# Nanobody variants against an ANTAR domain-containing protein

The starting design was a 126-residue nanobody (VHH), modelled against helices and a connecting loop of an ANTAR domain-containing protein.

Target sequence: MCDSQDTRTEEPAQVPREQLVRLEEEVDHLKQAVTSHATVDQAIGVILAVGQLTPAHGWDVLKEVSQNTNIKLRHIAELIVTWGRTGDLPSEVRSQLESSIDRRSGPSAEDGAAS

Starting nanobody: EVQLVESGGGVVQPGGSLRLSCAASGFRMYTYRTYWYRQAAGIERELIASISPLGVTKYVDSVKGRFTISRDNSENTMYLQMNSLRAEDTGLYYCAKPDPITSLGFTPPEPRKLVWGQGTLVTVSS

Predicted structure:
Amino acid sequence: MCDSQDTRTEEPAQVPREQLVRLEEEVDHLKQAVTSHATVDQAIGVILAVGQLTPAHGWDVLKEVSQNTNIKLRHIAELIVTWGRTGDLPSEVRSQLESSIDRRSGPSAEDGAAS
Amino acid sequence: EVQLVESGGGVVQPGGSLRLSCAASGFRMYTYRTYWYRQAAGIERELIASISPLGVTKYVDSVKGRFTISRDNSENTMYLQMNSLRAEDTGLYYCAKPDPITSLGFTPPEPRKLVWGQGTLVTVSS
């Protein structure tokens, strides 16, 4: 006599509700991480286009503005993406952005009239 | 100190063209959405065009297709190319930027929350 499990009430394909919630939370976390990287890359792109900088310099600007304002990097990135389209930007962030870009908009060797 | 200086105004016949310049000092123009306004005699200043840091432009209907706003970041200068000029385009043309202390980022901001140039006169007459 072998007790078979009640196949009418126990479907191996059914995911327990608790496990489904955990999977949905993991998917949301991964989506947010992907979105965060994309926003930072977009902000770097805005900085490059506006300031005519290299990608390495654009990243340096973004980090410096975040550090000097004590605003989290992702939030600075969101502000910069909006700013590129609208011009809207808090005054302190705008000042730091302008200063940081200006420091990195250095001349090439052709500006060597100073040599 | 922050300054905006318009130039390029003059007298032109209907159908003619002019190019206005707005040279900025004391700030980088590309950090703001910046504006061209005009003022005919006896009328309040009218917003006519704007340009964003990335170069996104907006125009009022009365100048669309005739006027083009642009900016040269290396010269820190904004331009307004005006073609197919009409008598009703006569007026004093101003460039403007938001005041970073009083502006809350509204677009377009209230005129009293802008920093203004002195203006350049455009006269379209036959």
């Amino acid at each position: 006599m072998c007790d078979s499990q009640d196949t009418r009430t126990e479907e191996p394909a059914q995911v327990p509700r608790e496990q489904l919630v955990r999977l949905e939370e993991e998917v949301d976390h991964l989506k947010q991480a992907v979105t965060s990287h994309a926003t930072v890359d977009q902000a770097i792109g805005v900085i490059l286009a506006v300031g005519q900088l290299t990608p390495a310099h654009g990243w340096d600007v973004l980090k410096e503005v975040s550090q000097n304002t004590n605003i989290k990097l992702r939030h600075i990135a969101e502000l910069i993406v909006t700013w590129g389209r609208t011009g809207d930007l808090p005054s302190e962030v705008r000042s730091q952005l302008e200063s940081s870009i200006d420091r990195r908009s250095g001349p090439s060797a052709e500006d060597g009239a100073a040599s | 100190e922050v300054q905006l200086v318009e130039s390029g105004g003059g007298v032109v016949q209907p159908g003619g063209s002019l190019r206005l310049s707005c040279a900025a000092s004391g700030f980088r123009m590309y950090t703001y959405r910046t504006y061209w306004y005009r003022q005919a005699a006896g009328i309040e200043r009218e917003l006519i065009a704007s340009i964003s840091p990335l170069g996104v432009t907006k125009y009022v209907d009365s100048v669309k297709g005739r006027f083009t706003i642009s900016r040269d970041n290396s010269e820190n200068t904004m331009y307004l190319q005006m073609n197919s000029l009409r008598a009703e385009d006569t007026g004093l043309y101003y460039c403007a930027k938001p005041d970073p202390i009083t502006s809350l980022g509204f677009t377009p901001p209230e005129p009293r929350k802008l920093v203004w140039g002195q203006g350049t006169l455009v006269t379209v007459s036959s």

Every structure and every effect on binding described here was computed, not measured. Numbering is sequential along each chain and follows no antibody scheme.

In the binder's CDR1, Arg28 formed a salt bridge with target Asp102, Tyr30 lay against target Val50 and Ile101, and Thr31 and Tyr32 met target Arg94. Binder Arg33 hydrogen-bonded to the backbone of target Arg85 and Thr86. In CDR2, Ser52, Pro53 and Leu54 gathered around target Gly84. From CDR3, Thr107 hydrogen-bonded to target Asp88, and the Pro100 backbone to target Ser91.

## Arg33Thr/Pro53Tyr/Pro100Tyr

Arg33Thr/Pro53Tyr/Pro100Tyr was predicted to leave the nanobody binding far less tightly than the starting design. No reliable pose emerged. Threonine lacks arginine's reach, and tyrosine may have been too bulky where Pro53 had nestled against target Trp83, Gly84 and Gly87, but no single swap could be blamed.

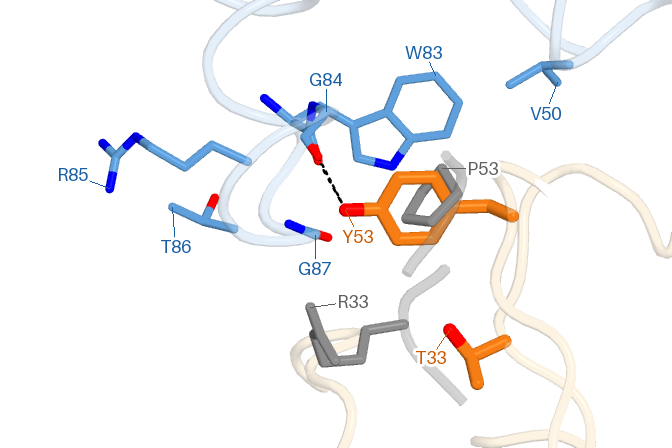
Pro53Tyr and Arg33Thr near target Trp83 to Gly87, with old side chains gray, new ones orange and target residues blue. The close-ups each come from a single predicted structure, whose polar contacts are dashed; the description keeps to bonds found in a majority of the models.

## Pro109Gly

Modelled with the target, the Pro109Gly mutant appeared a far stronger binder and became the incumbent. Pro109 in CDR3 had made no steady contact, whereas the glycine backbone hydrogen-bonded to target Asp88. Glycine offers flexibility and an amide hydrogen that proline lacks, which plausibly let the loop resettle. Binder Ile101 gained packing against target Asp88 and Leu89, and binder Thr31 against target Trp83. The hydrogen bonds from binder Pro100 and Thr107 disappeared, as did that from Arg33 to target Thr86.

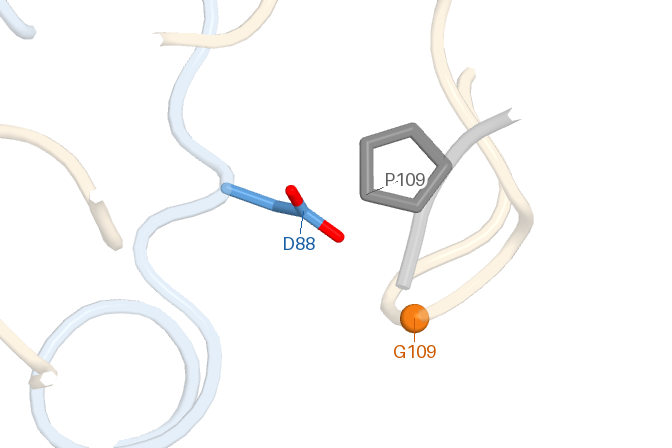
Pro109Gly beside target Asp88, with the old binder laid onto the new pose.

## Ile101Leu

Predicted binding by the Ile101Leu mutant trailed that of the incumbent. Binder Ile101 had rested along target Asp88, Leu89 and Pro90, its backbone hydrogen-bonded to target Ser91. Leucine held no steady contact, and the bond from binder Gly109 also vanished. Since the two side chains are isomers, shape probably mattered: isoleucine's branch near the backbone may have steadied CDR3.

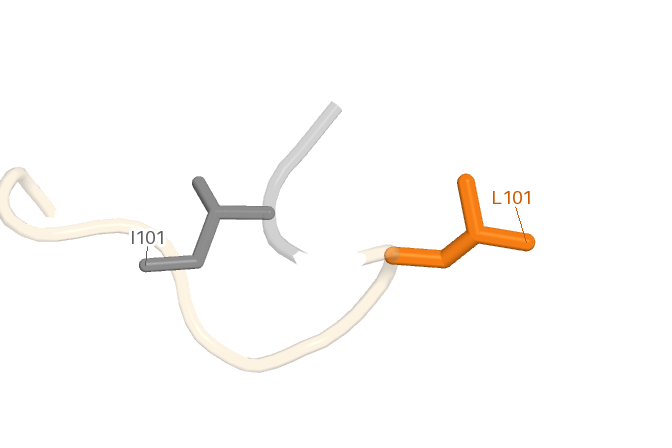
Ile101Leu, with the old binder laid onto the new pose and no target residue near enough to draw.

## Tyr30Arg

Tyr30Arg was expected to leave the nanobody binding far less tightly than the incumbent. Tyrosine had packed against target Val50, Ile101 and Asp102 and hydrogen-bonded to that aspartate. Arginine kept the Val50 contact and added a salt bridge to target Asp102 and a hydrogen bond to target Ser105, but lost target Ile101. The polar gains apparently could not replace a ring covering a hydrophobic patch.

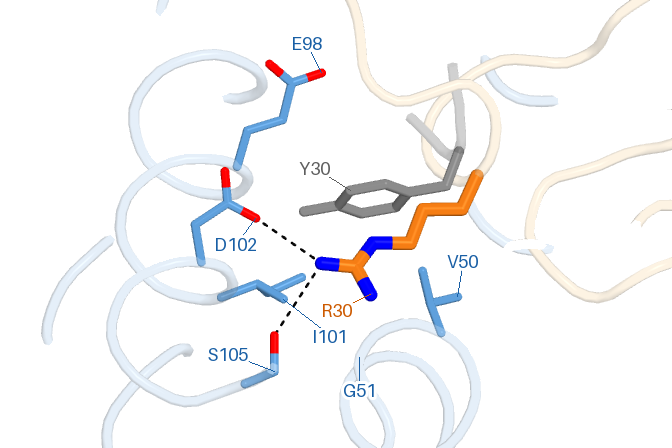
Tyr30Arg among target Val50, Ile101, Asp102 and Ser105.

## Arg28His/Arg33Thr/Phe106Leu

The modelled Arg28His/Arg33Thr/Phe106Leu mutant seemed a far weaker binder than the incumbent. His28 made a hydrogen bond to target Asp102 in place of the salt bridge, and Thr33 bonded to the backbone of target Thr86 instead of Arg85. In CDR3, Leu106 lost phenylalanine's packing against target Asp88 and Pro90, while binder Ile101 slipped off target Leu89 and Pro90. Any of these changes could have contributed.

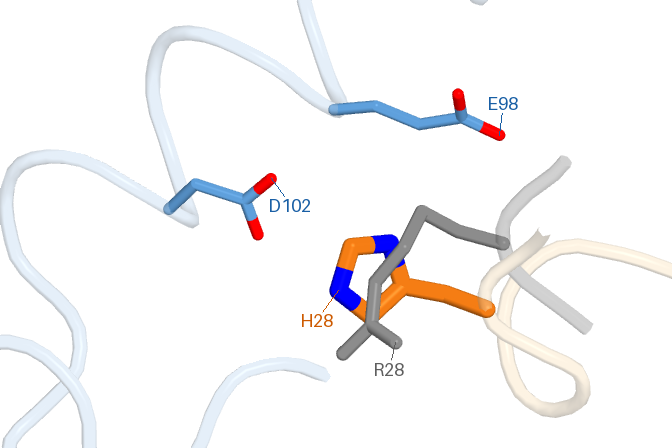
Arg28His beside target Glu98 and Asp102.

## Tyr30Asn

Computed binding by the Tyr30Asn mutant fell far behind the incumbent's. With no dependable pose, its contacts could not be read. Asparagine is small and polar, so it probably could not cover target Val50 and Ile101. Together with the arginine result, this suggested that hydrogen bonding alone was insufficient at binder position 30.

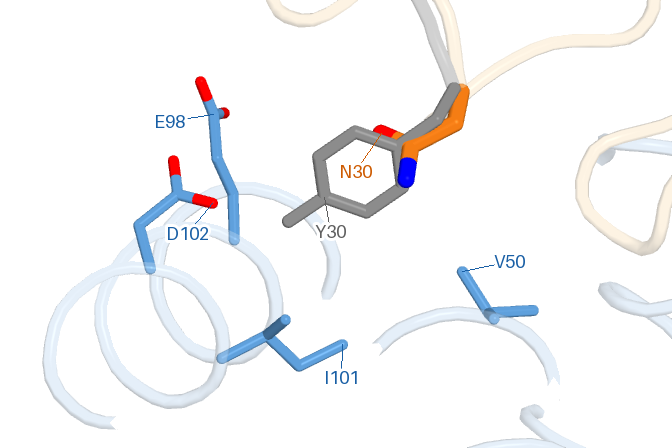
Tyr30Asn laid onto the earlier pose, near target Val50, Ile101 and Asp102.

## Thr31Gln

Thr31Gln was predicted to loosen binding greatly relative to the incumbent. Threonine had fitted among target Trp83, Arg94 and Glu98, its backbone hydrogen-bonded to the first two. The mutant could not be placed with confidence. A longer side chain may have pushed CDR1 too far away to keep those bonds.

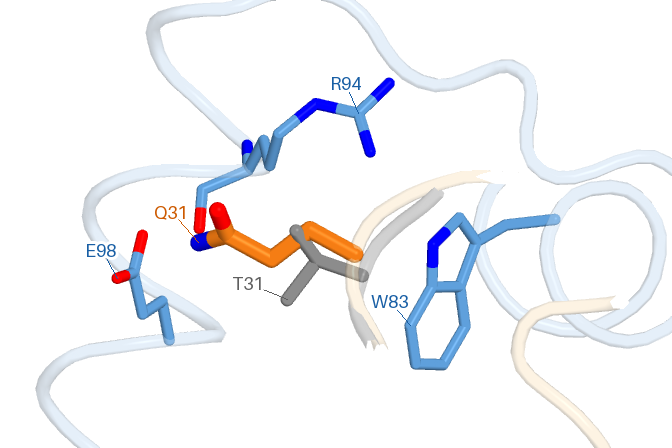
Thr31Gln laid onto the earlier pose, among target Trp83, Arg94 and Glu98.

## Tyr32Phe

In the modelled complex, the Tyr32Phe mutant looked a far weaker binder than the incumbent. Only a hydroxyl was removed, and the ring still lay against target Arg94. The losses came in CDR3, where Ile101 left target Leu89 and Pro90, and Pro108 left target Thr82. The hydroxyl may have supported that loop indirectly, but the local contacts did not explain so large a drop.

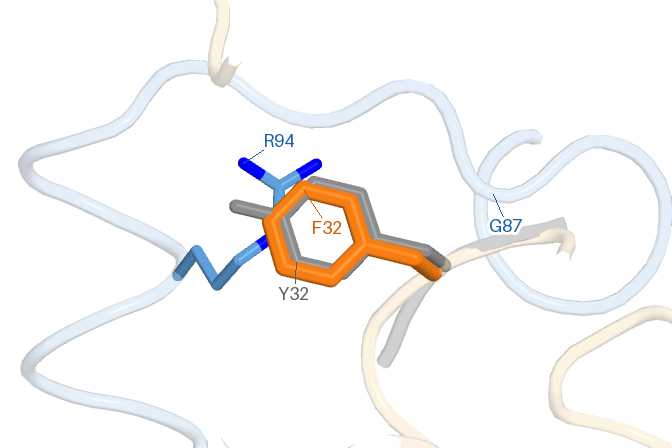
Tyr32Phe near target Gly87 and Arg94.

## Pro53Gln/Leu54His/Phe106Ala

Predicted binding by the Pro53Gln/Leu54His/Phe106Ala mutant lagged far behind that of the incumbent, and its pose was uncertain. Binder Leu54 had covered target Val46 and Val50 and shared a backbone hydrogen bond with target Gly84. Making it and Pro53 more polar while removing the Phe106 ring probably stripped nonpolar packing from CDR2 and CDR3 at once.

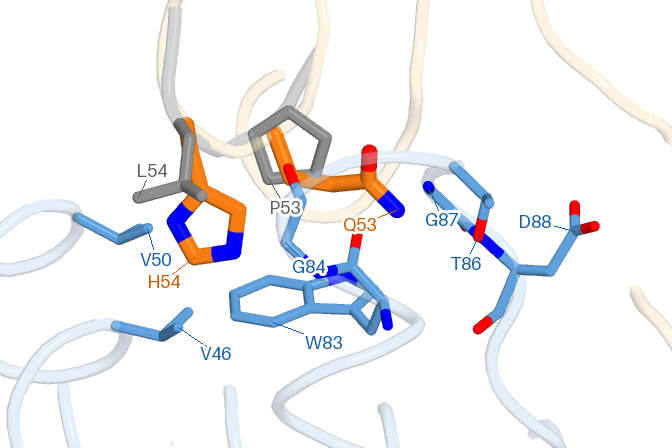
Leu54His and Pro53Gln laid onto the earlier pose, near target Val46, Val50, Trp83 and Gly84.

## Val56Trp/Ile101Phe/Arg112Asn

By prediction, Val56Trp/Ile101Phe/Arg112Asn left the nanobody binding far less tightly than the incumbent. In CDR2, Trp56 packed against target Arg85, which valine had only grazed. In CDR3, however, Phe101 kept none of isoleucine's contacts, Asn112 gave up arginine's salt bridge with target Asp88, and Pro108 and Gly109 lost their contacts too. These losses seemingly outweighed the added packing.

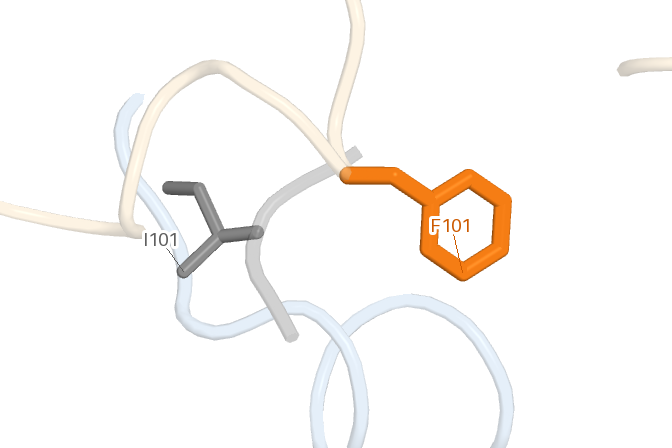
Ile101Phe, with the old binder laid onto the new pose and no target residue near enough to draw.

## Arg28Leu

The Arg28Leu mutant, as modelled, seemed about as strong a binder as the incumbent and was not carried forward. Leucine still packed against target Glu98 but lost the backbone hydrogen bond to it and the salt bridge to target Asp102. Binder Tyr30 also shed contacts, while Thr31 gained hydrogen bonds to target Arg94 and Glu98. Either the salt bridge contributed little or the rearrangement compensated.

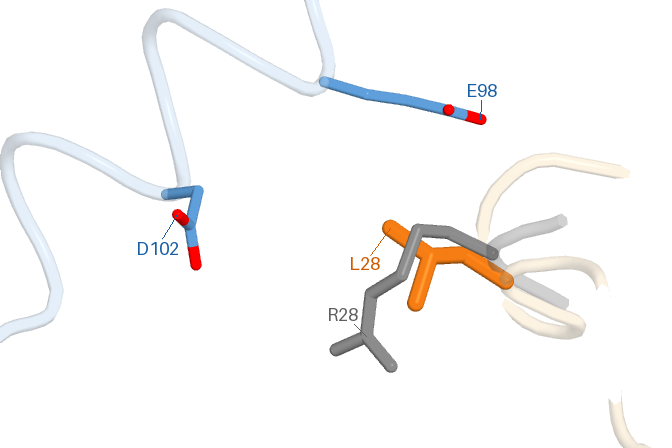
Arg28Leu beside target Glu98 and Asp102.

## Arg33Lys/Asp99Glu/Lys113Pro

Computed binding by the Arg33Lys/Asp99Glu/Lys113Pro mutant surpassed the incumbent's, and all three swaps were kept alongside Pro109Gly. Lys33 lost the bond to the backbone of target Arg85 and only brushed target Thr86 and Gly87. CDR3 positions 99 and 113 made no steady target contact before or after. Binder Thr31 and Tyr32 gained hydrogen bonds to target Glu98 and Arg94 respectively, although binder Ser52 and Pro53 eased away from target Gly84. A shift in loop shape may have helped, but no swap could be credited alone.

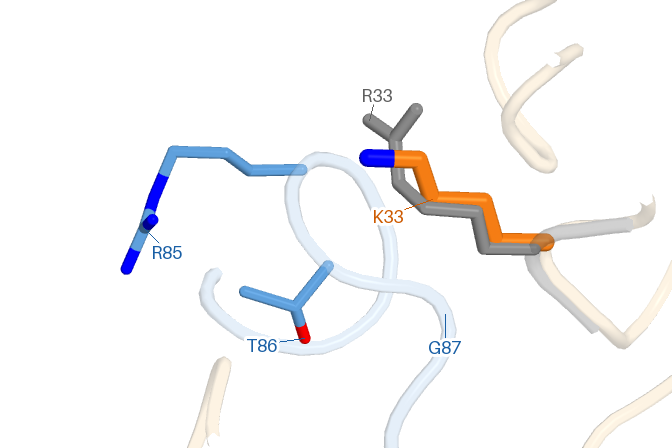
Arg33Lys near target Arg85, Thr86 and Gly87.

## Arg28Ile/Tyr30Val/Thr31Leu

Arg28Ile/Tyr30Val/Thr31Leu was expected to leave binding far weaker than the new incumbent's. No trustworthy pose was found. Aliphatic side chains could not reproduce CDR1's polar links to target Glu98 and Asp102, and the result agreed with the earlier single swaps at binder positions 30 and 31.

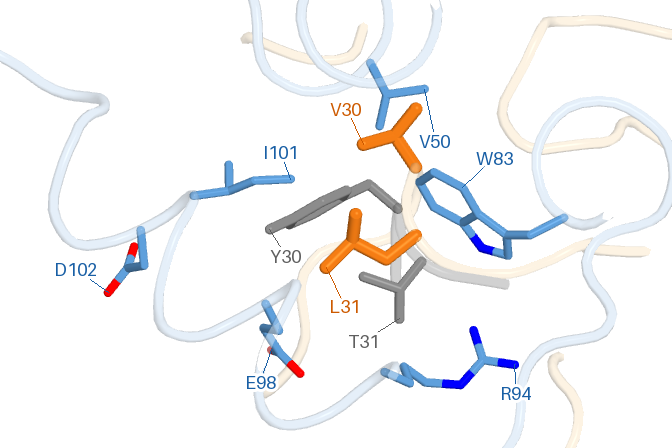
Thr31Leu and Tyr30Val near target Val50, Trp83, Arg94, Glu98 and Asp102.

## Arg28Leu/Tyr32Leu/Arg112Tyr

When modelled, the Arg28Leu/Tyr32Leu/Arg112Tyr mutant appeared a far weaker binder than the incumbent, with no convincing placement. Arg28Leu alone had been tolerated in the previous incumbent. Suspicion therefore fell on removing Tyr32's ring and hydrogen bond from target Arg94, on losing Arg112's salt bridge with target Asp88, or on both.

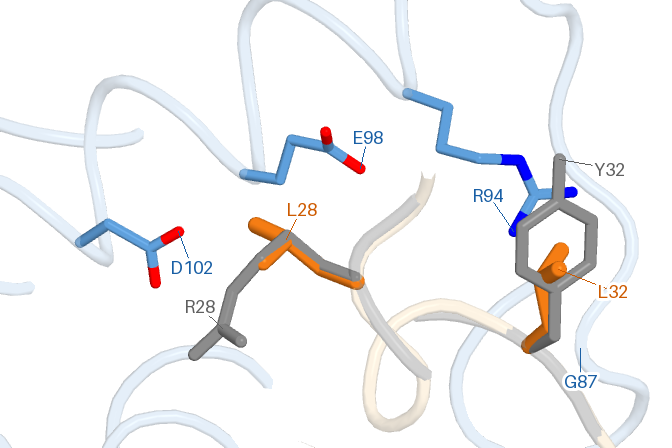
Arg28Leu and Tyr32Leu laid onto the earlier pose, near target Arg94, Glu98 and Asp102.

## Ser52Asn

Predicted binding by the Ser52Asn mutant exceeded that of the incumbent, and the swap was kept. Serine had been left just skimming target Gly84. Asparagine hydrogen-bonded to the backbone of target Gly84 and Arg85 and packed against the latter. Binder Pro53 regained its packing on Gly84, and Leu54 its backbone bond there. The longer amide side chain plausibly spanned the gap and drew CDR2 back in.

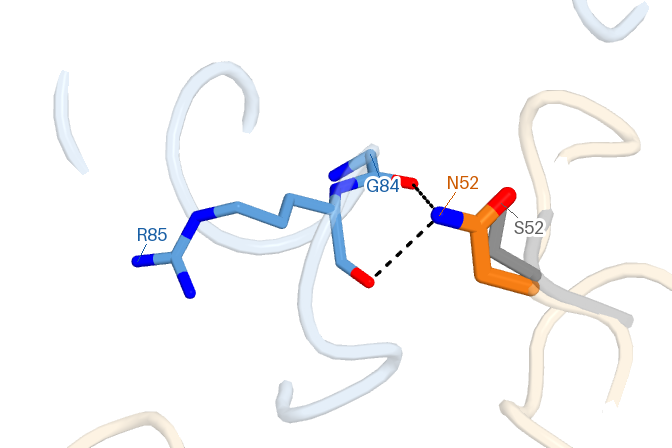
Ser52Asn beside target Gly84 and Arg85.

## Arg33Lys/Ser52Asn/Asp99Glu/Pro109Gly/Lys113Pro

The best design carried these five swaps. It had a confidently modelled interface and was predicted to bind far more tightly than the start.

Final nanobody: EVQLVESGGGVVQPGGSLRLSCAASGFRMYTYKTYWYRQAAGIERELIASINPLGVTKYVDSVKGRFTISRDNSENTMYLQMNSLRAEDTGLYYCAKPEPITSLGFTPGEPRPLVWGQGTLVTVSS

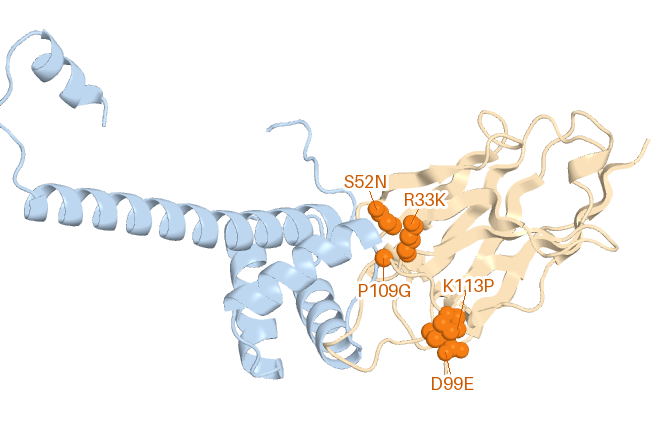
The final complex, with the target pale blue, the binder pale orange and side chains that differ from the start as orange spheres.

## What the target wants from a binder

In CDR1, the predictions favored tyrosine at position 30 over target Val50 and Ile101, a compact threonine at 31 among target Trp83, Arg94 and Glu98, and tyrosine at 32, hydroxyl included, against target Arg94. Position 28 accepted arginine or leucine, and lysine served at 33 in combination with Glu99 and Pro113.

In CDR2, they favored an amide at position 52 to reach the backbone of target Gly84 and Arg85, followed by nonpolar Pro53 and Leu54, although those two were changed only in multiple swaps.

In CDR3, they favored isoleucine at 101 along target residues 88 to 91, and glycine at 109 to offer its backbone to target Asp88, which also paired with positively charged binder Arg112. Binder Leu104, Phe106 and Pro108 added nonpolar packing across target Ile71, Leu79, Thr82 and Pro90.

The predictions argued against trading the ring at binder position 30 for polar contacts, enlarging 31, or reshaping 101. Even conservative swaps such as Ile101Leu and Tyr32Phe cost predicted affinity, and both disturbed contacts beyond the changed residue.